# Reshaping a nanobody against a bacterial FeoA-like protein

The target was a bacterial protein containing a ferrous iron transporter FeoA-like domain, and the binder was a 122-residue nanobody.

Target: MFRNAEETGQSNIRPLSLIKAGENVKLISIAGGQQLQARMLALGLLPGTSMEVLKNRSDGPVIIIVKGSRLVLGRGMSQDIMVC

Starting design: QVQLQESGGGLVQAGGSLRLSCAASGTIGSIELMGWYRQAPGKERELVASIDIDGRPSYADSVKGRFTISRDNAKNTVYLQMNSLKPEDTAVYYCAVFEPSPTVPGRLVRYWGQGTQVTVSS

Numbering runs sequentially along each chain rather than following an antibody scheme. All structures and shifts in binding were computed, and none was checked by experiment.

At the start, the binder's E32 and L33 (CDR1) rested on target loop residue I13, while L33 and S50 (CDR2) met target P15. In the framework, L47 lay against target P15, L18 and Q79, and the backbones of R45 and L47 hydrogen-bonded to Q79. From CDR3, F98 and L108 covered target strand residue M82, and R110 formed a salt bridge with target D80.

Every change below was made in the binder, and each design was built on and compared with the best design so far.

## Design 1: P105V

P105V made the nanobody much less likely to bind, by the model. P105 in CDR3 had no lasting target contact, yet the valine variant could not be placed reliably. Proline restricts the backbone, so it may have helped shape the loop. The starting design was kept.

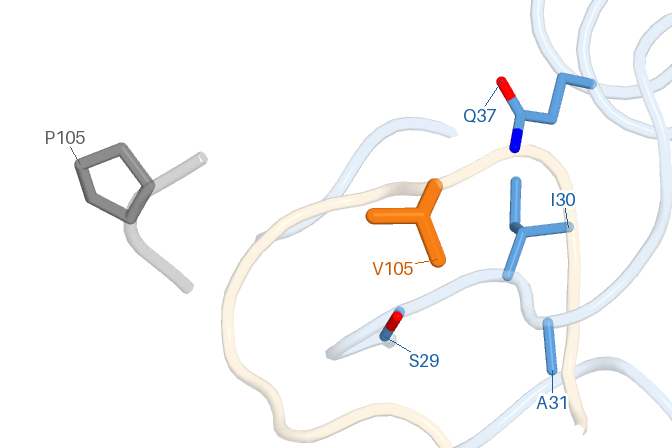
P105V overlaid on the earlier pose near target S29, I30, A31 and Q37, with the old side chain gray, the new one orange and target residues blue. Here and below, any dashes link polar atoms that lie close in one sampled model; the discussion ignores those that don't recur across predictions.

## Design 2: S58A

With S58A, predicted affinity was about the same. In CDR2, serine had touched target L18, and alanine also reached target R14. Meanwhile, binder L108 left target I13 and R110 stopped resting on target A31, perhaps offsetting any gain. The change was not kept.

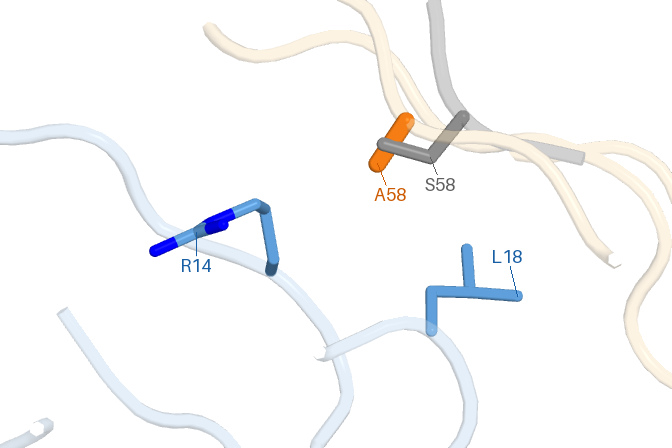
S58A beside target R14 and L18.

## Design 3: R56N + R107V + R110K

Predicted affinity was much higher with R56N + R107V + R110K. In CDR2, R56 had only grazed target N12, whereas asparagine lay against it and hydrogen-bonded to the backbone of target S11. In CDR3, valine settled on target Q37, which R107 had only brushed. K110 kept the salt bridge to target D80 but gave up arginine's contacts with A31.

Binder G106 and L108 now formed backbone-to-backbone hydrogen bonds with target strand residue I30. L108 lost its hydrogen bond to target S29 and its contacts with I13 and M82, while binder L33 reached M82. Shorter side chains may have let CDR3 settle along the strand, though no single change could be credited. This became the best design so far.

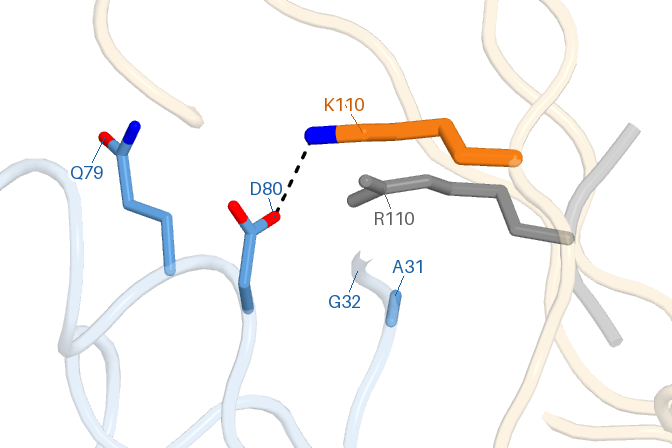
R110K near target A31, G32, Q79 and D80.

## Design 4: E32L

E32L left predicted affinity essentially unchanged. The CDR1 glutamate only skimmed target I13, and leucine found no lasting partner. Binder D52 gained a hydrogen bond to the backbone of target N12, and D61 a salt bridge with target K20, without evident benefit. The change was dropped.

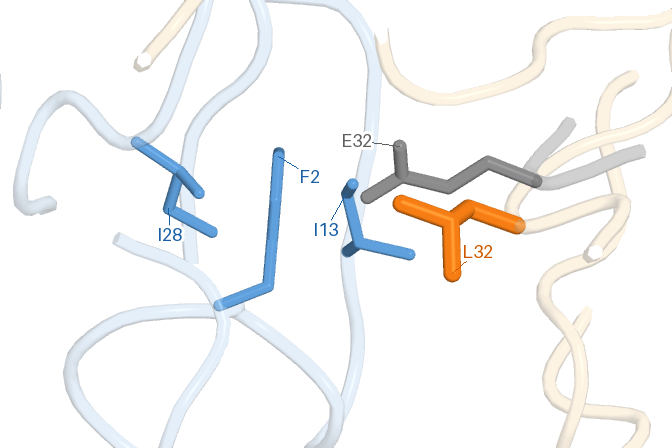
E32L near target F2, I13 and I28.

## Design 5: S50L + D54T + G106T

By the model, S50L + D54T + G106T was far less likely to bind. L50 still met target P15, and T54 lost aspartate's faint contact with target Q10 and S11. T106 kept the backbone bond to target I30 and added contact with P47. However, binder L33, L47 and S58 came away from target P15, Q79 and L18, respectively. Extra bulk at 50 may have crowded this patch, but its effect was not isolated.

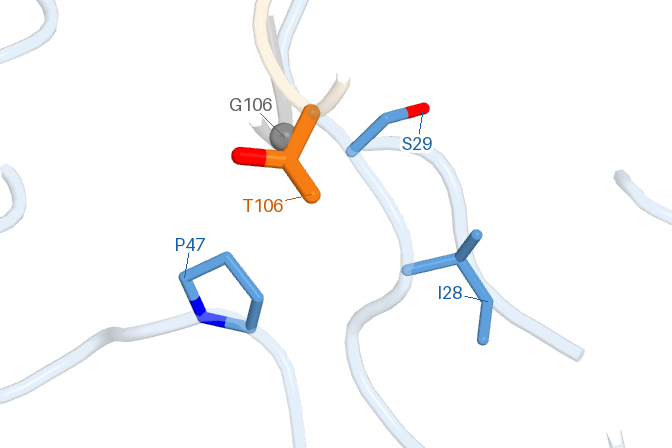
G106T with target I28, S29 and P47.

## Design 6: G106H

G106H lowered predicted affinity sharply. Glycine's backbone had bonded to target I30, but with histidine no dependable binding arrangement emerged. This version of CDR3 may have accommodated the side chain poorly.

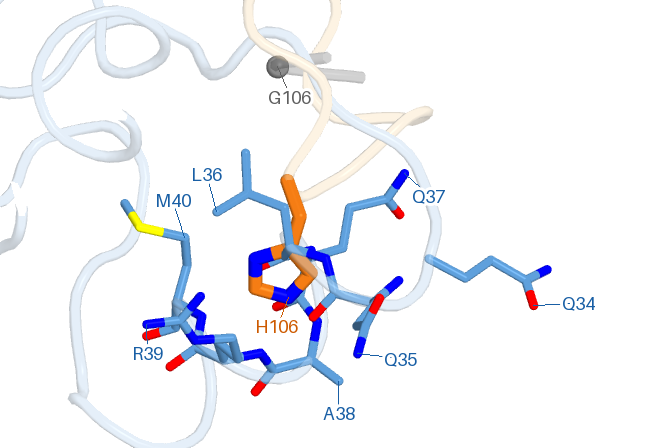
G106H overlaid on the earlier pose, with target residues Q34 through M40.

## Design 7: L33F

Predicted affinity was much lower with L33F. Leucine had spanned target P15 and M82, whereas phenylalanine met I13 and M82. The nanobody shifted, and its S58 left target L18. The ring probably fitted this nonpolar patch less well than leucine's branched side chain.

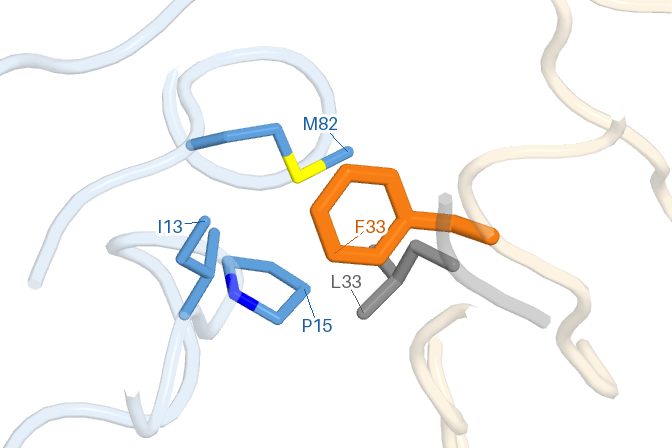
L33F among target I13, P15 and M82.

## Design 8: S58A

S58A, now alongside the changes from design 3, gave higher predicted affinity. Serine and alanine both touched target R14 and L18, and binder D52 gained a hydrogen bond to the backbone of target N12. That bond had also appeared in design 4 without benefit, so it was an incomplete explanation. A methyl group may suit L18 better than a hydroxyl, although design 2 showed that the advantage depended on context. This became the best design so far.

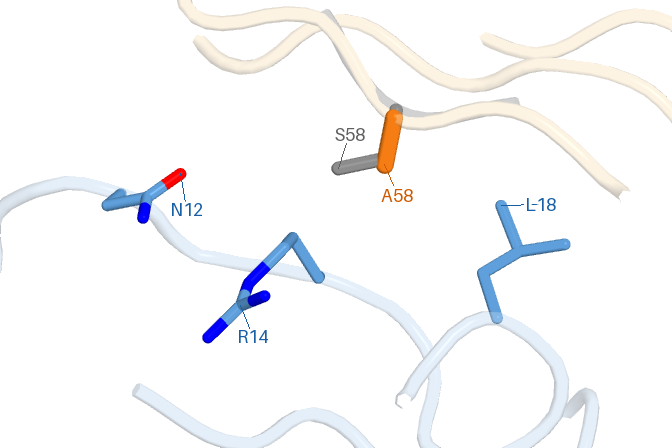
S58A with target N12, R14 and L18.

## Design 9: E32G + L33F + V104I

The combination E32G + L33F + V104I was much less likely to bind, by the model. G32 lost glutamate's slight contact with target I13, F33 retained target P15 and M82, and I104 in CDR3 brushed target Q37 as valine had. Framework Y37 gained contact with target Q79. These contacts did not explain the decline, though L33F had already been costly alone.

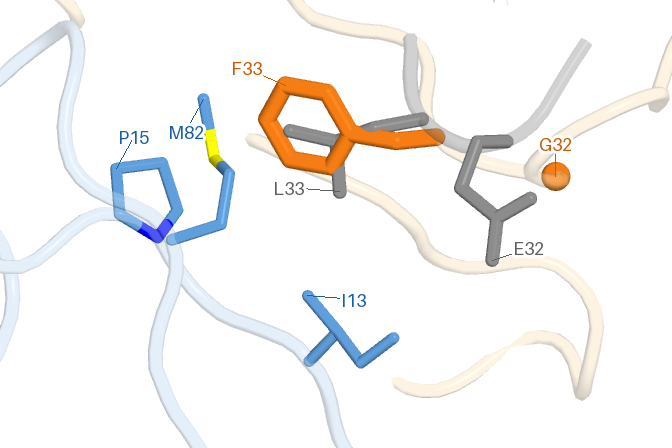
L33F and E32G near target I13, P15 and M82.

## Design 10: G106H

Tried with A58 in place, G106H again gave far lower predicted affinity. Where glycine had bonded to target I30, the histidine variant had no trustworthy placement. The change in CDR2 had not made it tolerable.

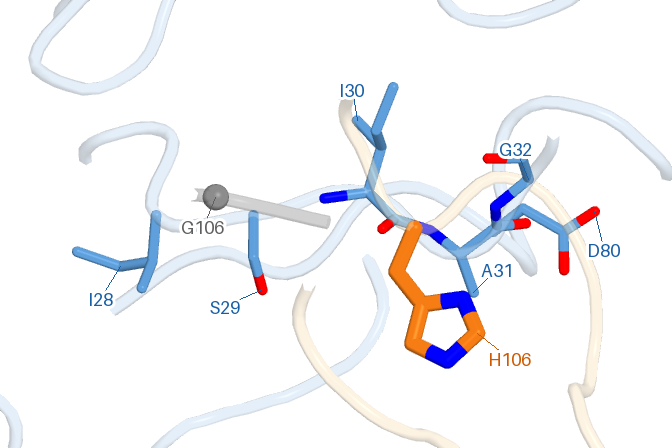
G106H overlaid on the earlier pose, with target I28 through G32 and D80.

## Design 11: F98M + G106T + V107L

Predicted affinity fell steeply with F98M + G106T + V107L. These CDR3 changes replaced the ring covering target A31 and M82, the glycine bonded to target I30 and the valine on target Q37. No reliable complex resulted, so the cause could not be narrowed down.

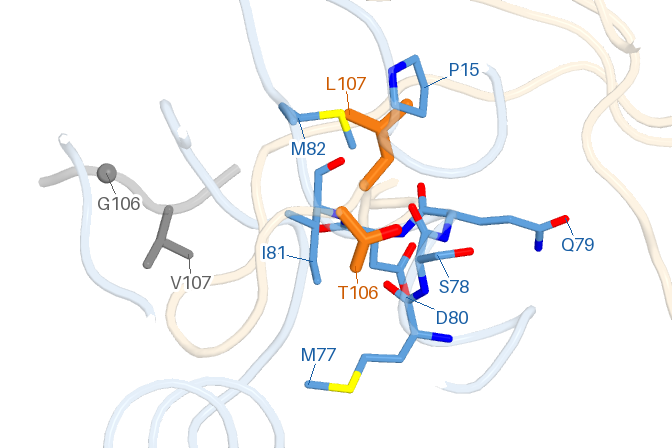
G106T and V107L overlaid on the earlier pose, with target P15 and M77 through M82.

## Design 12: L33I + S50Y + D52E

L33I + S50Y + D52E made binding far less likely, by the model. Binder L33 and S50 had flanked target P15, while D52 had hydrogen-bonded to the backbone of target N12 and I13. The variant's position was uncertain. Altered branching, a large ring or a longer acid could each have disturbed this close fit.

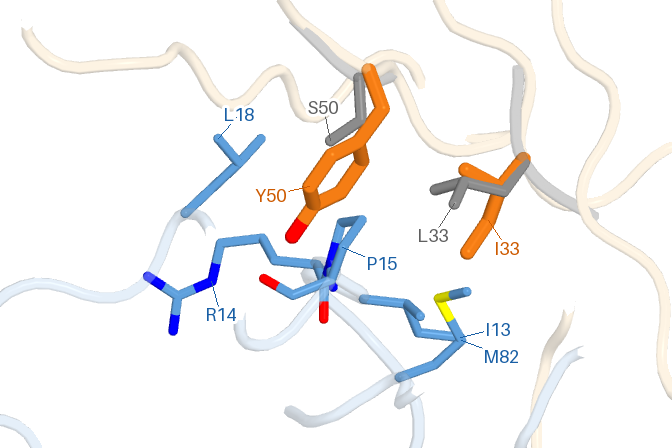
S50Y and L33I overlaid on the earlier pose near target I13, R14, P15, L18 and M82.

## Design 13: E32S + S50N + G106F

For E32S + S50N + G106F, predicted affinity was much lower. S32 had no lasting contact, N50 stayed on target P15, and F106 kept the bond to target I30 while reaching P47. Binder L33 lost target P15 and A58 lost target L18. This echoed design 5, which had also enlarged both 50 and 106.

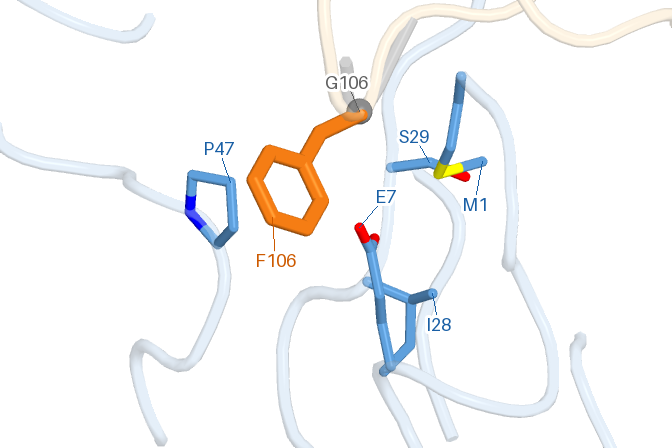
G106F with target M1, E7, I28, S29 and P47.

## Design 14: L33I + D52I + L108N

The model rated L33I + D52I + L108N much less likely to bind, and could not settle on its placement. Isoleucine at 52 could not supply aspartate's hydrogen bonds to the target loop. Asparagine at 108 replaced a nonpolar side chain lying on target S29 and A31, and position 33 changed shape beside target P15 and M82. Any of these might have contributed.

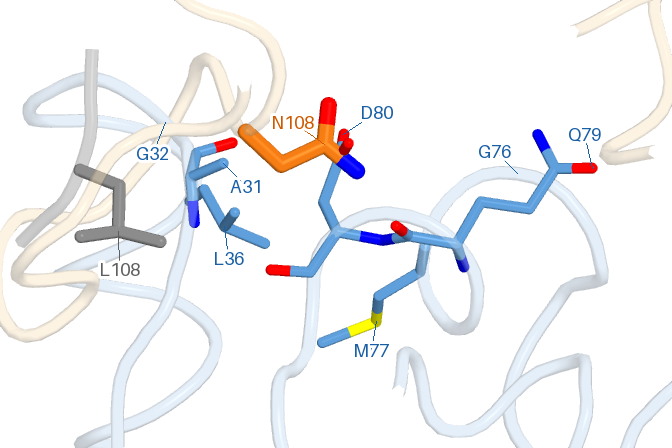
L108N overlaid on the earlier pose near target A31, G32, L36, G76, M77, Q79 and D80.

## Design 15: L33F + Y59F + G106A

L33F + Y59F + G106A brought a large drop in predicted affinity. F33 kept target M82 but traded P15 for I13 and R14. F59 in CDR2 grazed target L18 as tyrosine had, and A106 kept the bond to target I30 while touching P47. Given design 7, L33F was a plausible contributor.

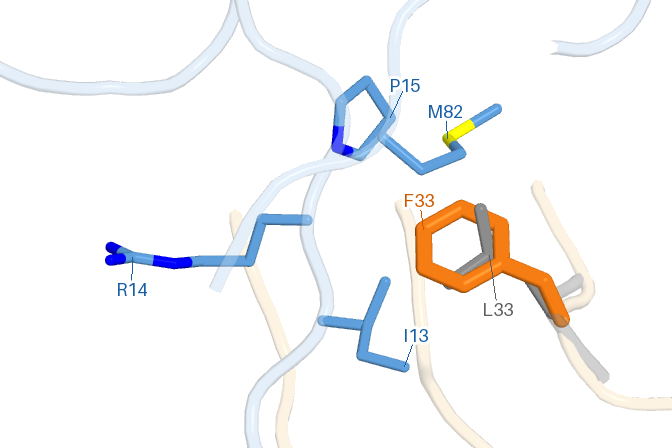
L33F among target I13, R14, P15 and M82.

## Design 16: E99I + G106H + V109I

Predicted affinity was higher with E99I + G106H + V109I. H106 preserved the backbone bond to target I30, rested on P47 and added a side-chain hydrogen bond to the backbone of target I28. Positions 99 and 109 had no lasting target contact before or after. Because G106H alone had been strongly unfavorable, one or both isoleucines may have supported a CDR3 shape that accommodated it. This became the best design so far.

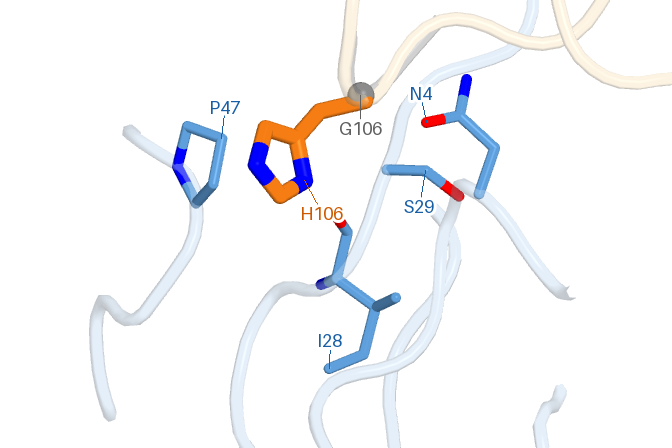
G106H with target N4, I28, S29 and P47.

## Design 17: I53V

I53V made no appreciable difference to predicted affinity. The CDR2 isoleucine only brushed target R3, and the shorter valine lost this apparently dispensable contact. I53 was retained.

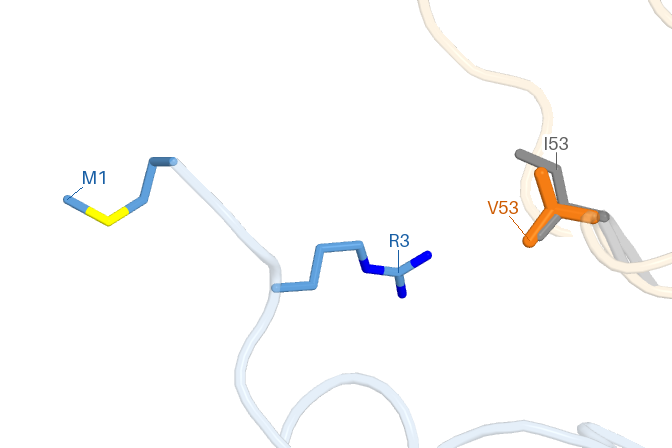
I53V near target M1 and R3.

## The final design

Design 16 was the best overall, carrying R56N + S58A + E99I + G106H + R107V + V109I + R110K. Its predicted affinity was much higher than the starting design's, and its interface was modelled with confidence.

Final design: QVQLQESGGGLVQAGGSLRLSCAASGTIGSIELMGWYRQAPGKERELVASIDIDGNPAYADSVKGRFTISRDNAKNTVYLQMNSLKPEDTAVYYCAVFIPSPTVPHVLIKYWGQGTQVTVSS

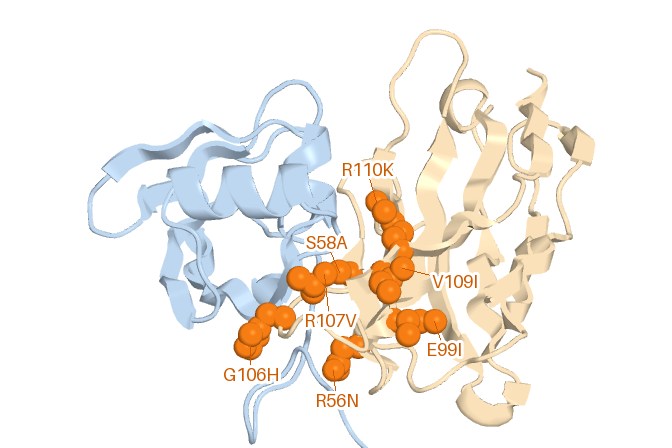
The final complex, with the target pale blue, the binder pale orange and side chains that differ from the start as orange spheres.

## What this target wants from a binder

The predictions favored a CDR3 whose backbone paired with target I30 through positions 106 and 108. Around this pairing, the binder used nonpolar F98 on target A31 and M82, L108 on A31, compact V107 on Q37, and a positive charge at 110 facing D80. Histidine at 106 was favored only together with I99 and I109. Without them, glycine fared better than any design with a replacement.

On the target's P15 and L18 patch, the predictions favored leucine at 33 and small residues at 50 and 58, with framework L47 reaching across to target Q79. Short polar side chains, D52 and N56, suited the target's S11 to I13 loop, and binder D54 paired with target R3. Positions 32 and 53 tolerated the single changes tried.

The predictions argued against phenylalanine at 33 and valine in place of P105. Enlarging 50 or replacing D52 also looked risky, although those changes were tried only in combinations.